# Shaping a minibinder for a head decoration protein

The starting design is a 73-residue minibinder that sits on a head decoration protein from Streptomycetaceae. The target sequence may represent a single domain.

Target: MRDRTLHHLERSGLSIQPYTTSVTVTANRDWLASRHGTDSTETITLDLTNLTKNTHYLEPTAGQPHGYVRSGVPVGRIAASGLYGAYDPAAKDGREVLAGLVYAEAPFTPGTTKVPAALFWHGTVNTAKIPGGIDPAKIAPSPAGAQIRFLGAVSA

Starting design: QNLGFTFDIGEFLANGGDEAIFRRAVRRRRRRIRRMERARGFSDDERENVRIIEAKMRMLRAMLRQLAEQLRQ

In silico complex, binder last:
Amino acid sequence: MRDRTLHHLERSGLSIQPYTTSVTVTANRDWLASRHGTDSTETITLDLTNLTKNTHYLEPTAGQPHGYVRSGVPVGRIAASGLYGAYDPAAKDGREVLAGLVYAEAPFTPGTTKVPAALFWHGTVNTAKIPGGIDPAKIAPSPAGAQIRFLGAVSA
Amino acid sequence: QNLGFTFDIGEFLANGGDEAIFRRAVRRRRRRIRRMERARGFSDDERENVRIIEAKMRMLRAMLRQLAEQLRQ
């Protein structure tokens, strides 16, 4: 067991705060219309400062000391940093190109703004179920963009 | 049903952020999922749920690595 590792950290003067004990992982994929593309996701890094609280992510709470980015959030790659923020067709920093959707809820700890995530870039989705909504008519084609079929009516 | 994954982050940190603890938990869950599938099979919905839960487990692993790194600094 690795009790010696924690003991060494304590001896160096580092204060180890208790983390809330358990996390439970369940499915949340209402936006996903088929299995196509779900085994080809890419690993990306999200920039929380370019996402919208409550719409795209939830902050940590007393009962859950980690936050999470919602599954299905549409994202684009910020050219200057290589990080991913909210898809925005009016942006001029690279986020105007839809890179894909966040495949699985992505947890993050307090004080963290760079969050690893899985990118769903190819497949079929239920448009009405996308957090924050999306207007497929505004999605410009791009070689760097997602290859996604958008089914159904857009979300209000 | 019990396709999910529950992990004790407090235990992980109390043991110095040892990834072997996480790997053992993942292995135990994988064996349970395989036994369930052999015994009763999975619907298409259940198969998709297994896949997305596994993606969330990978993201949790990434968060746990960040926590362990913070312990060493």

Near its N terminus, the binder forms backbone hydrogen bonds with target T21, V23 and V25. Its long third helix runs from target R29 and R35, across Y103 and A104, toward P107 and T109.

All structures and binding effects here are computed estimates that only experiments could confirm. Each trial makes one mutation in the parent, the best design so far, and is judged against it.

## The strand and the arginine patch

Problem: Binder F7 makes a backbone hydrogen bond with target V23. What does F7S do?

Solution: The mutation is predicted to be harmful, and the parent stays. The variant has no reliable pose. Serine can make the same backbone bond, so the phenylalanine ring may matter indirectly, perhaps by holding the binder's strand in place.

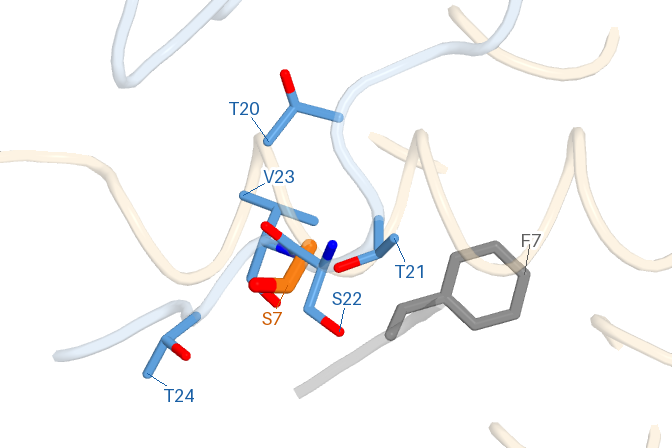
F7S, laid onto the parent's pose near target T21 to T24, with the old side chain gray, the new one orange and target residues blue. Throughout, dashed lines are the polar contacts of just the one model drawn; the description keeps to bonds found in a majority of the models.

Problem: Binder N49 rests against target A27 and hydrogen-bonds to R29. How does N49D fare?

Solution: It is expected to enhance affinity greatly and becomes the parent. D49 keeps the A27 contact and forms a salt bridge with R29, while binder E48 gains packing and a hydrogen bond with target T38. Aspartate probably succeeds by adding a complementary charge with almost no change in shape, even though binder R51 now approaches the like-charged target R35.

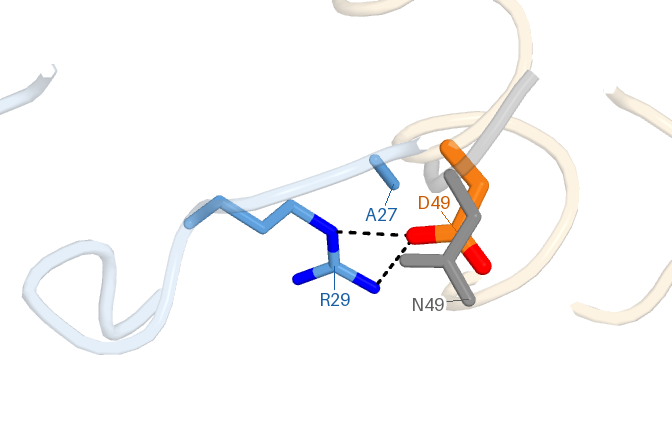
N49D beside target A27 and R29.

## Along the first and third helices

Problem: Binder L13 only grazes target T5 and L9. Does L13M change anything?

Solution: It is predicted to be harmless but brings no gain, so it is not kept. M13 has no lasting target contact, although binder M59 picks up target P116. The leucine's light touch seems to contribute little.

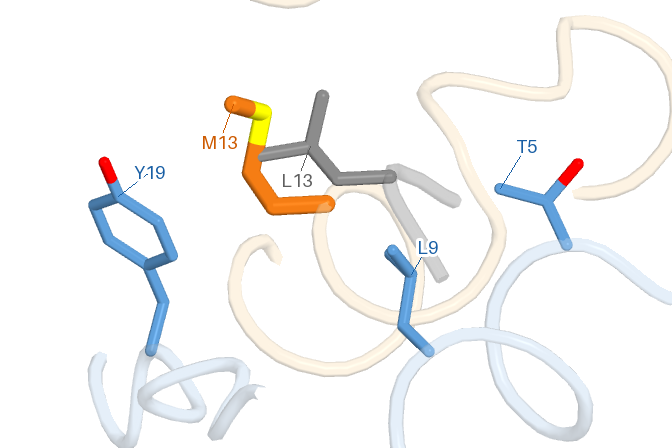
L13M near target T5, L9 and Y19.

Problem: Binder Q70 lightly brushes target T109. What follows from Q70M?

Solution: The variant underperforms badly in silico and is dropped. M70 just reaches target S12. Losing a polar side chain at an exposed position might be costly, but such faint contacts do not explain so large an effect.

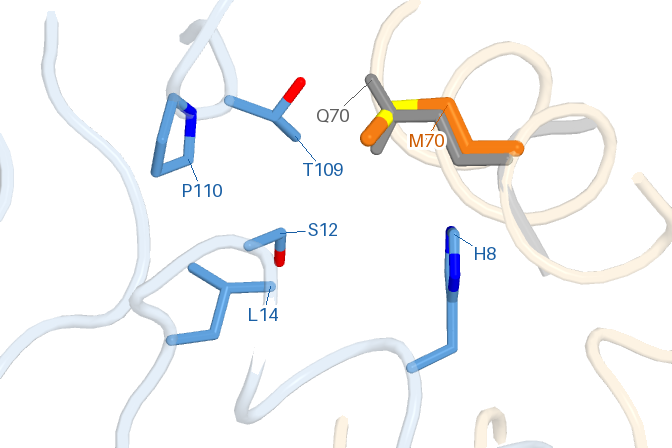
Q70M near target H8, S12 and T109.

Problem: Binder M59 lies against target A106, P107 and A117. How does M59L compare?

Solution: The mutation is computed to be favorable and is carried forward. L59 keeps those contacts and adds target A104 and P116, though binder L60 loses target V23. Branched, less flexible leucine plausibly fits this nonpolar patch of alanines and prolines more snugly.

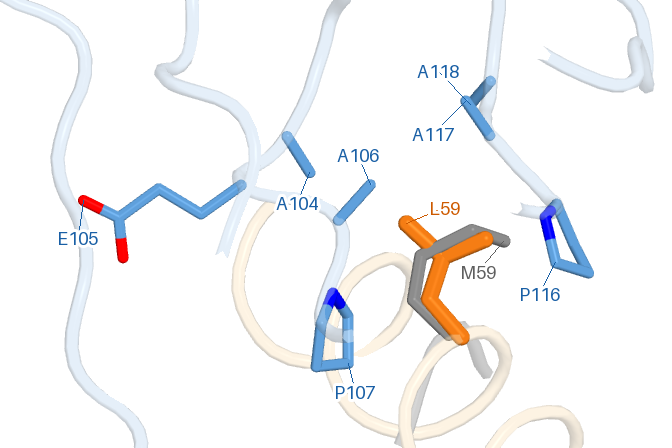
M59L among target A104, A106, P107, P116 and A117.

Problem: In the current parent, binder Q70 skims target T109 and T112. What about Q70E?

Solution: It is predicted to be neutral, and glutamine stays. E70 makes a hydrogen bond to target H8 involving the backbone, with no net benefit. Alongside Q70M, this suggests that the position prefers a polar side chain, charged or not.

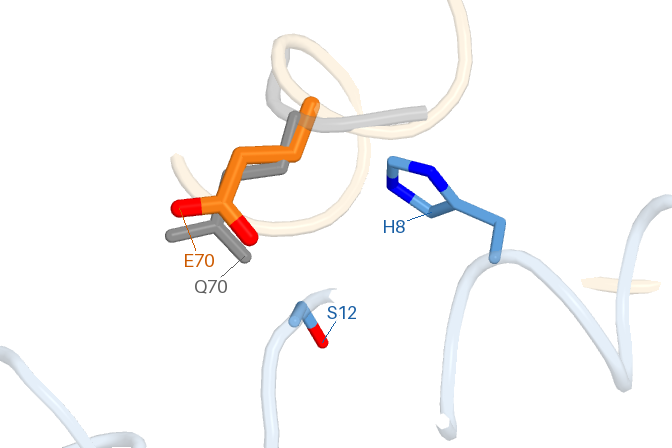
Q70E near target H8 and S12, with the parent laid onto the new pose.

Problem: Binder M63 nestles against target H66, P107, F108 and T109. What is the effect of M63F?

Solution: Affinity is expected to fall sharply, so the mutation is rejected. The variant cannot be placed on the target with confidence. A rigid ring may be unable to follow a surface that flexible methionine adapts to.

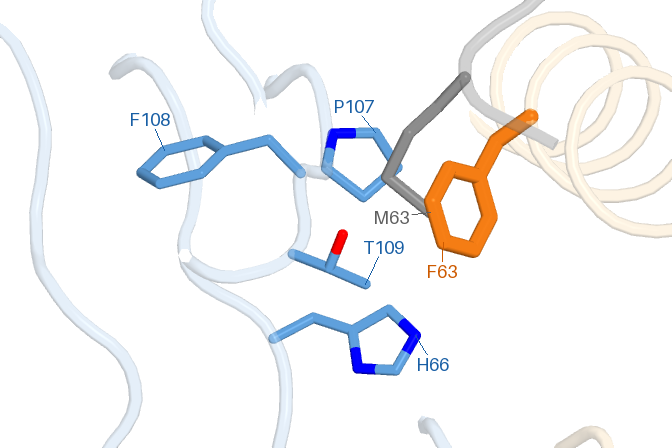
M63F with target H66, P107, F108 and T109.

Problem: Binder I52 contacts target A27, R29, Y103 and A104. How does its isomer do in I52L?

Solution: The swap is computed to be unfavorable, and isoleucine remains. L52 keeps the other contacts but loses A27. Binder R51 is no longer close to target R35, yet that does not compensate. With side-chain volume unchanged, the position of the branch probably matters.

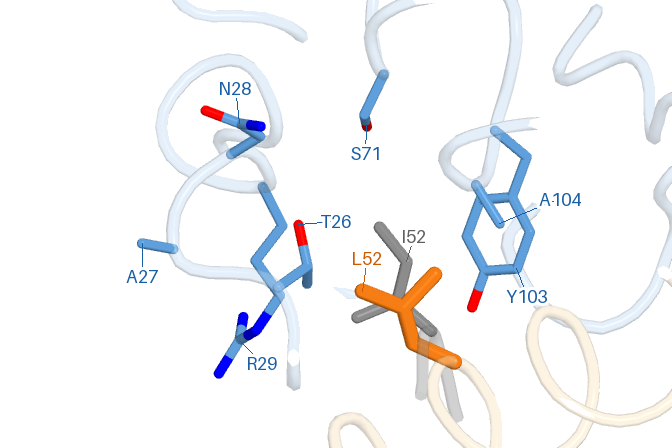
I52L among target A27, R29, Y103 and A104.

Problem: Binder N15, in the first helix, has no consistent target contact. What does N15A bring?

Solution: The variant performs about like the parent in silico and is not adopted. A15 makes no stable contact either, which suggests that this position lies outside the working interface.

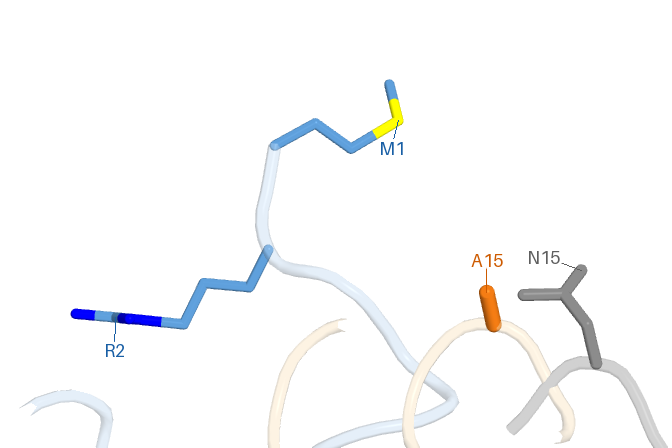
N15A near target M1 and R2.

Problem: Next door, binder A14 touches target R2. What happens with A14K?

Solution: It is predicted to be harmless, without improving on the parent, and is left out. K14 has no persistent contact with the target, so the touch on R2 appears dispensable.

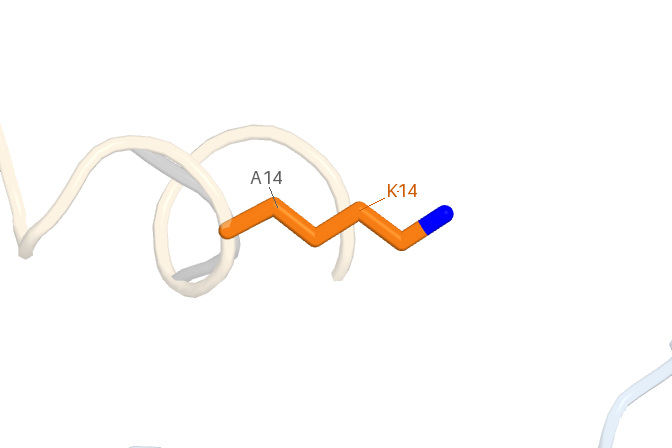
A14K, with the parent laid onto the new pose and no target residue close enough to draw.

## The middle of the third helix

Problem: Binder M63 still lies on target H66, P107, F108 and T109. How does M63L turn out?

Solution: It underperforms in silico, and methionine is retained. L63 touches the same residues, so the contacts alone do not explain the loss. Since phenylalanine also does poorly, this site may need a slender, unbranched chain.

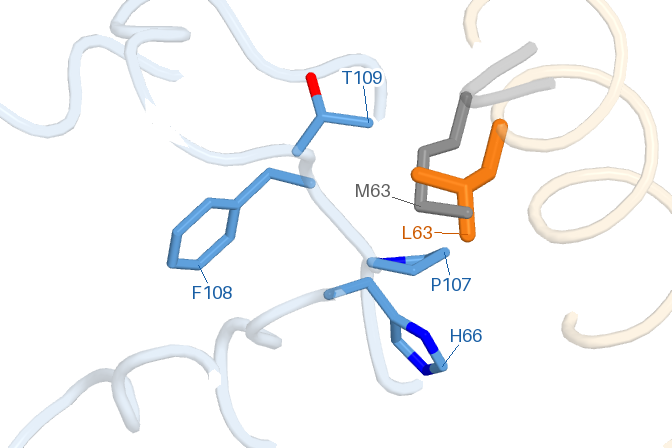
M63L with target H66, P107, F108 and T109.

Problem: Binder I52 sits among target A27, R29, Y103 and A104. What does I52W do there?

Solution: It is predicted to be very harmful and is discarded. W52 keeps those contacts and also reaches target N28, W31 and S71, but binder D45 loses its salt bridge with target R29. The large ring probably crowds a site shaped for isoleucine. Touching more residues need not mean fitting better.

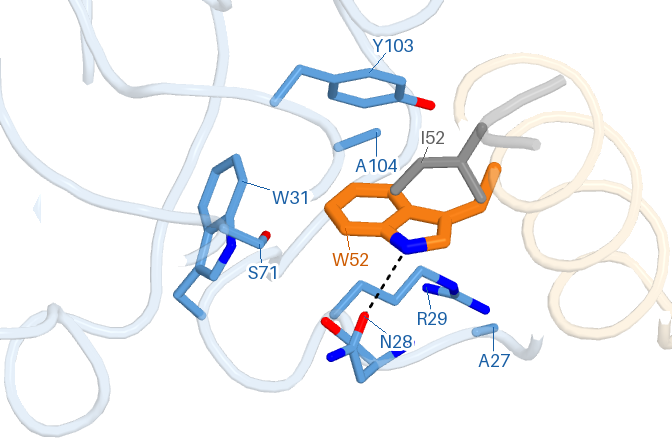
I52W among target A27, N28, R29, W31, S71, Y103 and A104.

Problem: Binder K56 packs against target V25, A104 and E105, hydrogen-bonds to the backbone of T26, and forms a salt bridge with E105. What comes of K56G?

Solution: The mutation is expected to enhance affinity, and the variant becomes the parent. G56 only grazes V25 and A104. Binder D8 gains a hydrogen bond to target T21 and binder L60 regains target V23, while binder I53 loses target T26.

Glycine usually destabilizes helices, and the lysine's polar bonds are gone, so the gain presumably has another source. Removing a long, charged side chain may relieve crowding, or avoid the cost of stripping water from it, letting neighboring parts settle.

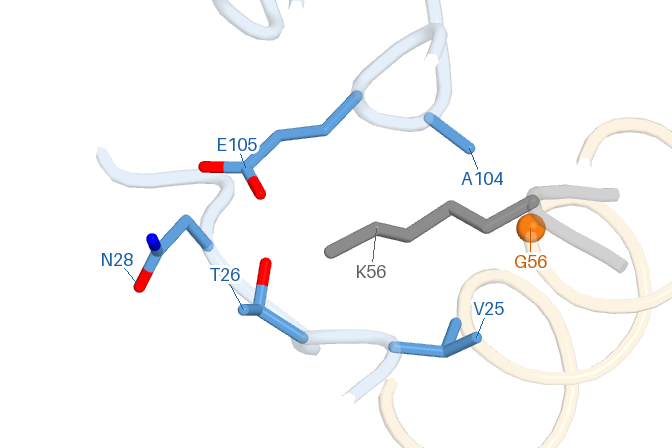
K56G near target V25, T26, A104 and E105.

Problem: Binder D45 shares a hydrogen bond with target R29 involving the backbone. How does the longer acid in D45E compare?

Solution: It is computed to be strongly unfavorable and is not kept. E45 retains that bond, but the pose shifts. Binder E48 loses its packing on target L32 and T38 and its hydrogen bond to Y103, while binder I53 regains target T26. The extra methylene may push this end of the helix out of position despite the unchanged charge.

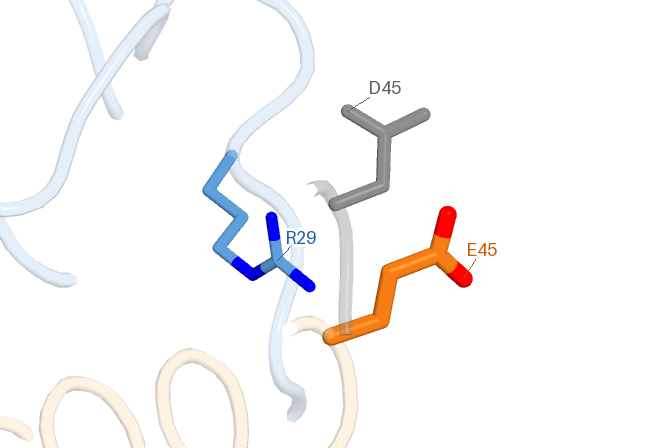
D45E beside target R29.

Problem: Binder I53 leans on target V25 and A27. What is the result of I53V?

Solution: It is expected to reduce affinity, so the parent stands. V53 keeps both contacts and adds target T26. Further along, binder D44 loses its salt bridge with target R35, and binder R51 loses its hydrogen bond to target T38 and its packing on D39. The shorter side chain may let the helix tilt, weakening this polar network.

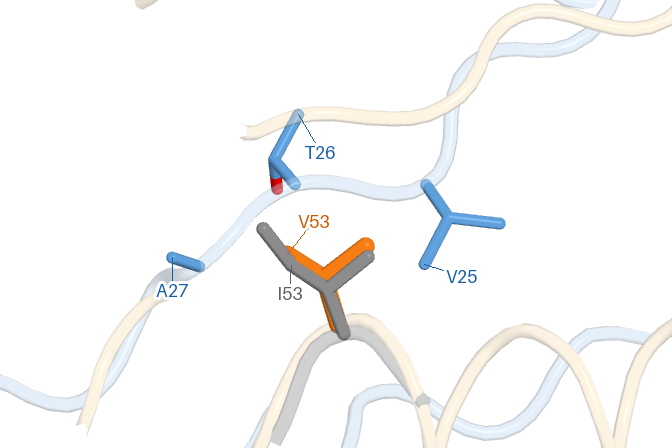
I53V against target V25, T26 and A27.

## The binder's termini

Problem: Binder G4, in the loop before the strand, makes no regular target contact. What does G4S change?

Solution: The mutation is predicted to be neutral and is not taken up. S4 brushes target T24, V25 and T26. Binder I53 gains target T26, while binder D8 loses its hydrogen bond to target T21. These small changes may offset each other.

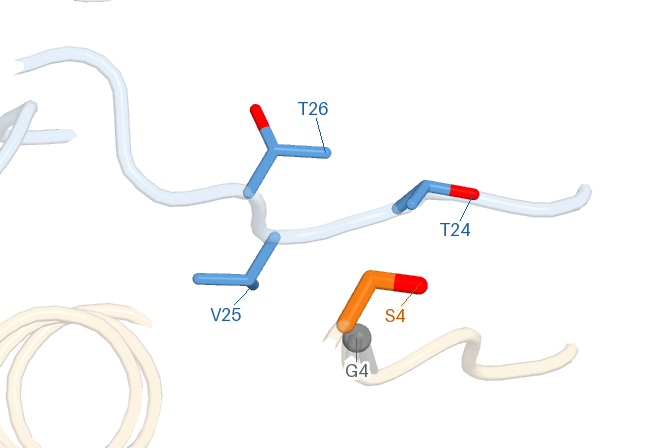
G4S near target T24, V25 and T26.

Problem: Binder L71 makes only a glancing contact with target H8. How does L71A fare?

Solution: It underperforms in silico, and leucine stays. A71 has no sustained target contact, although binder G10 gains a hydrogen bond to target T21 involving the backbone. The contacts give little explanation, but leucine may help support the binder's own fold.

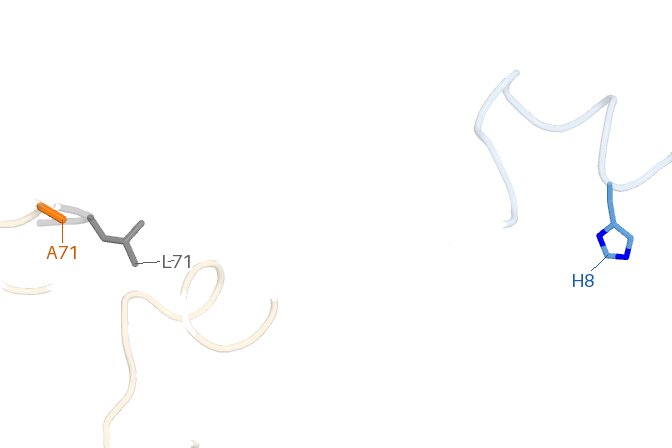
L71A near target H8.

## What this target wants

The best design carries N49D, M59L and K56G. It far outperforms the starting design in silico, and its interface is predicted with confidence.

Final design: QNLGFTFDIGEFLANGGDEAIFRRAVRRRRRRIRRMERARGFSDDEREDVRIIEAGMRLLRAMLRQLAEQLRQ

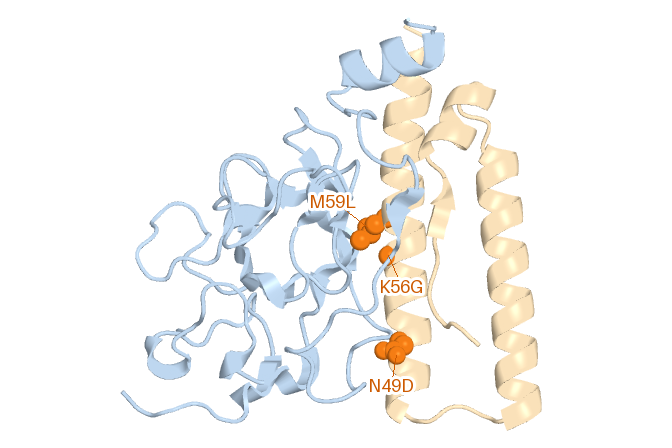
The final complex, with the target pale blue, the binder pale orange and the side chains that differ from the start as orange spheres.

The predictions favor a binder whose backbone pairs with target T21, V23 and V25, with phenylalanine retained at binder position 7. Near target R29 and R35, they favor acidic residues of the right length. Binder D49 forms a salt bridge with R29, binder D44 pairs with R35, and position 45 prefers aspartate to glutamate. Binder E48 and R51 extend this network to target T38.

Along the helix, the predictions favor closely matched nonpolar shapes. Isoleucine suits binder positions 52 and 53, around target A27. Leucine suits 59, on the alanine and proline patch, and methionine suits 63, against target H66 and P107 to T109. Position 56 does better with glycine than with lysine, despite the lost salt bridge.

Binder positions 4, 13, 14 and 15 tolerate the mutations tried but gain nothing from them. The predictions argue against bulky aromatics at 52 and 63, leucine at either position, methionine in place of a polar residue at 70, and trimming F7, I53 or L71.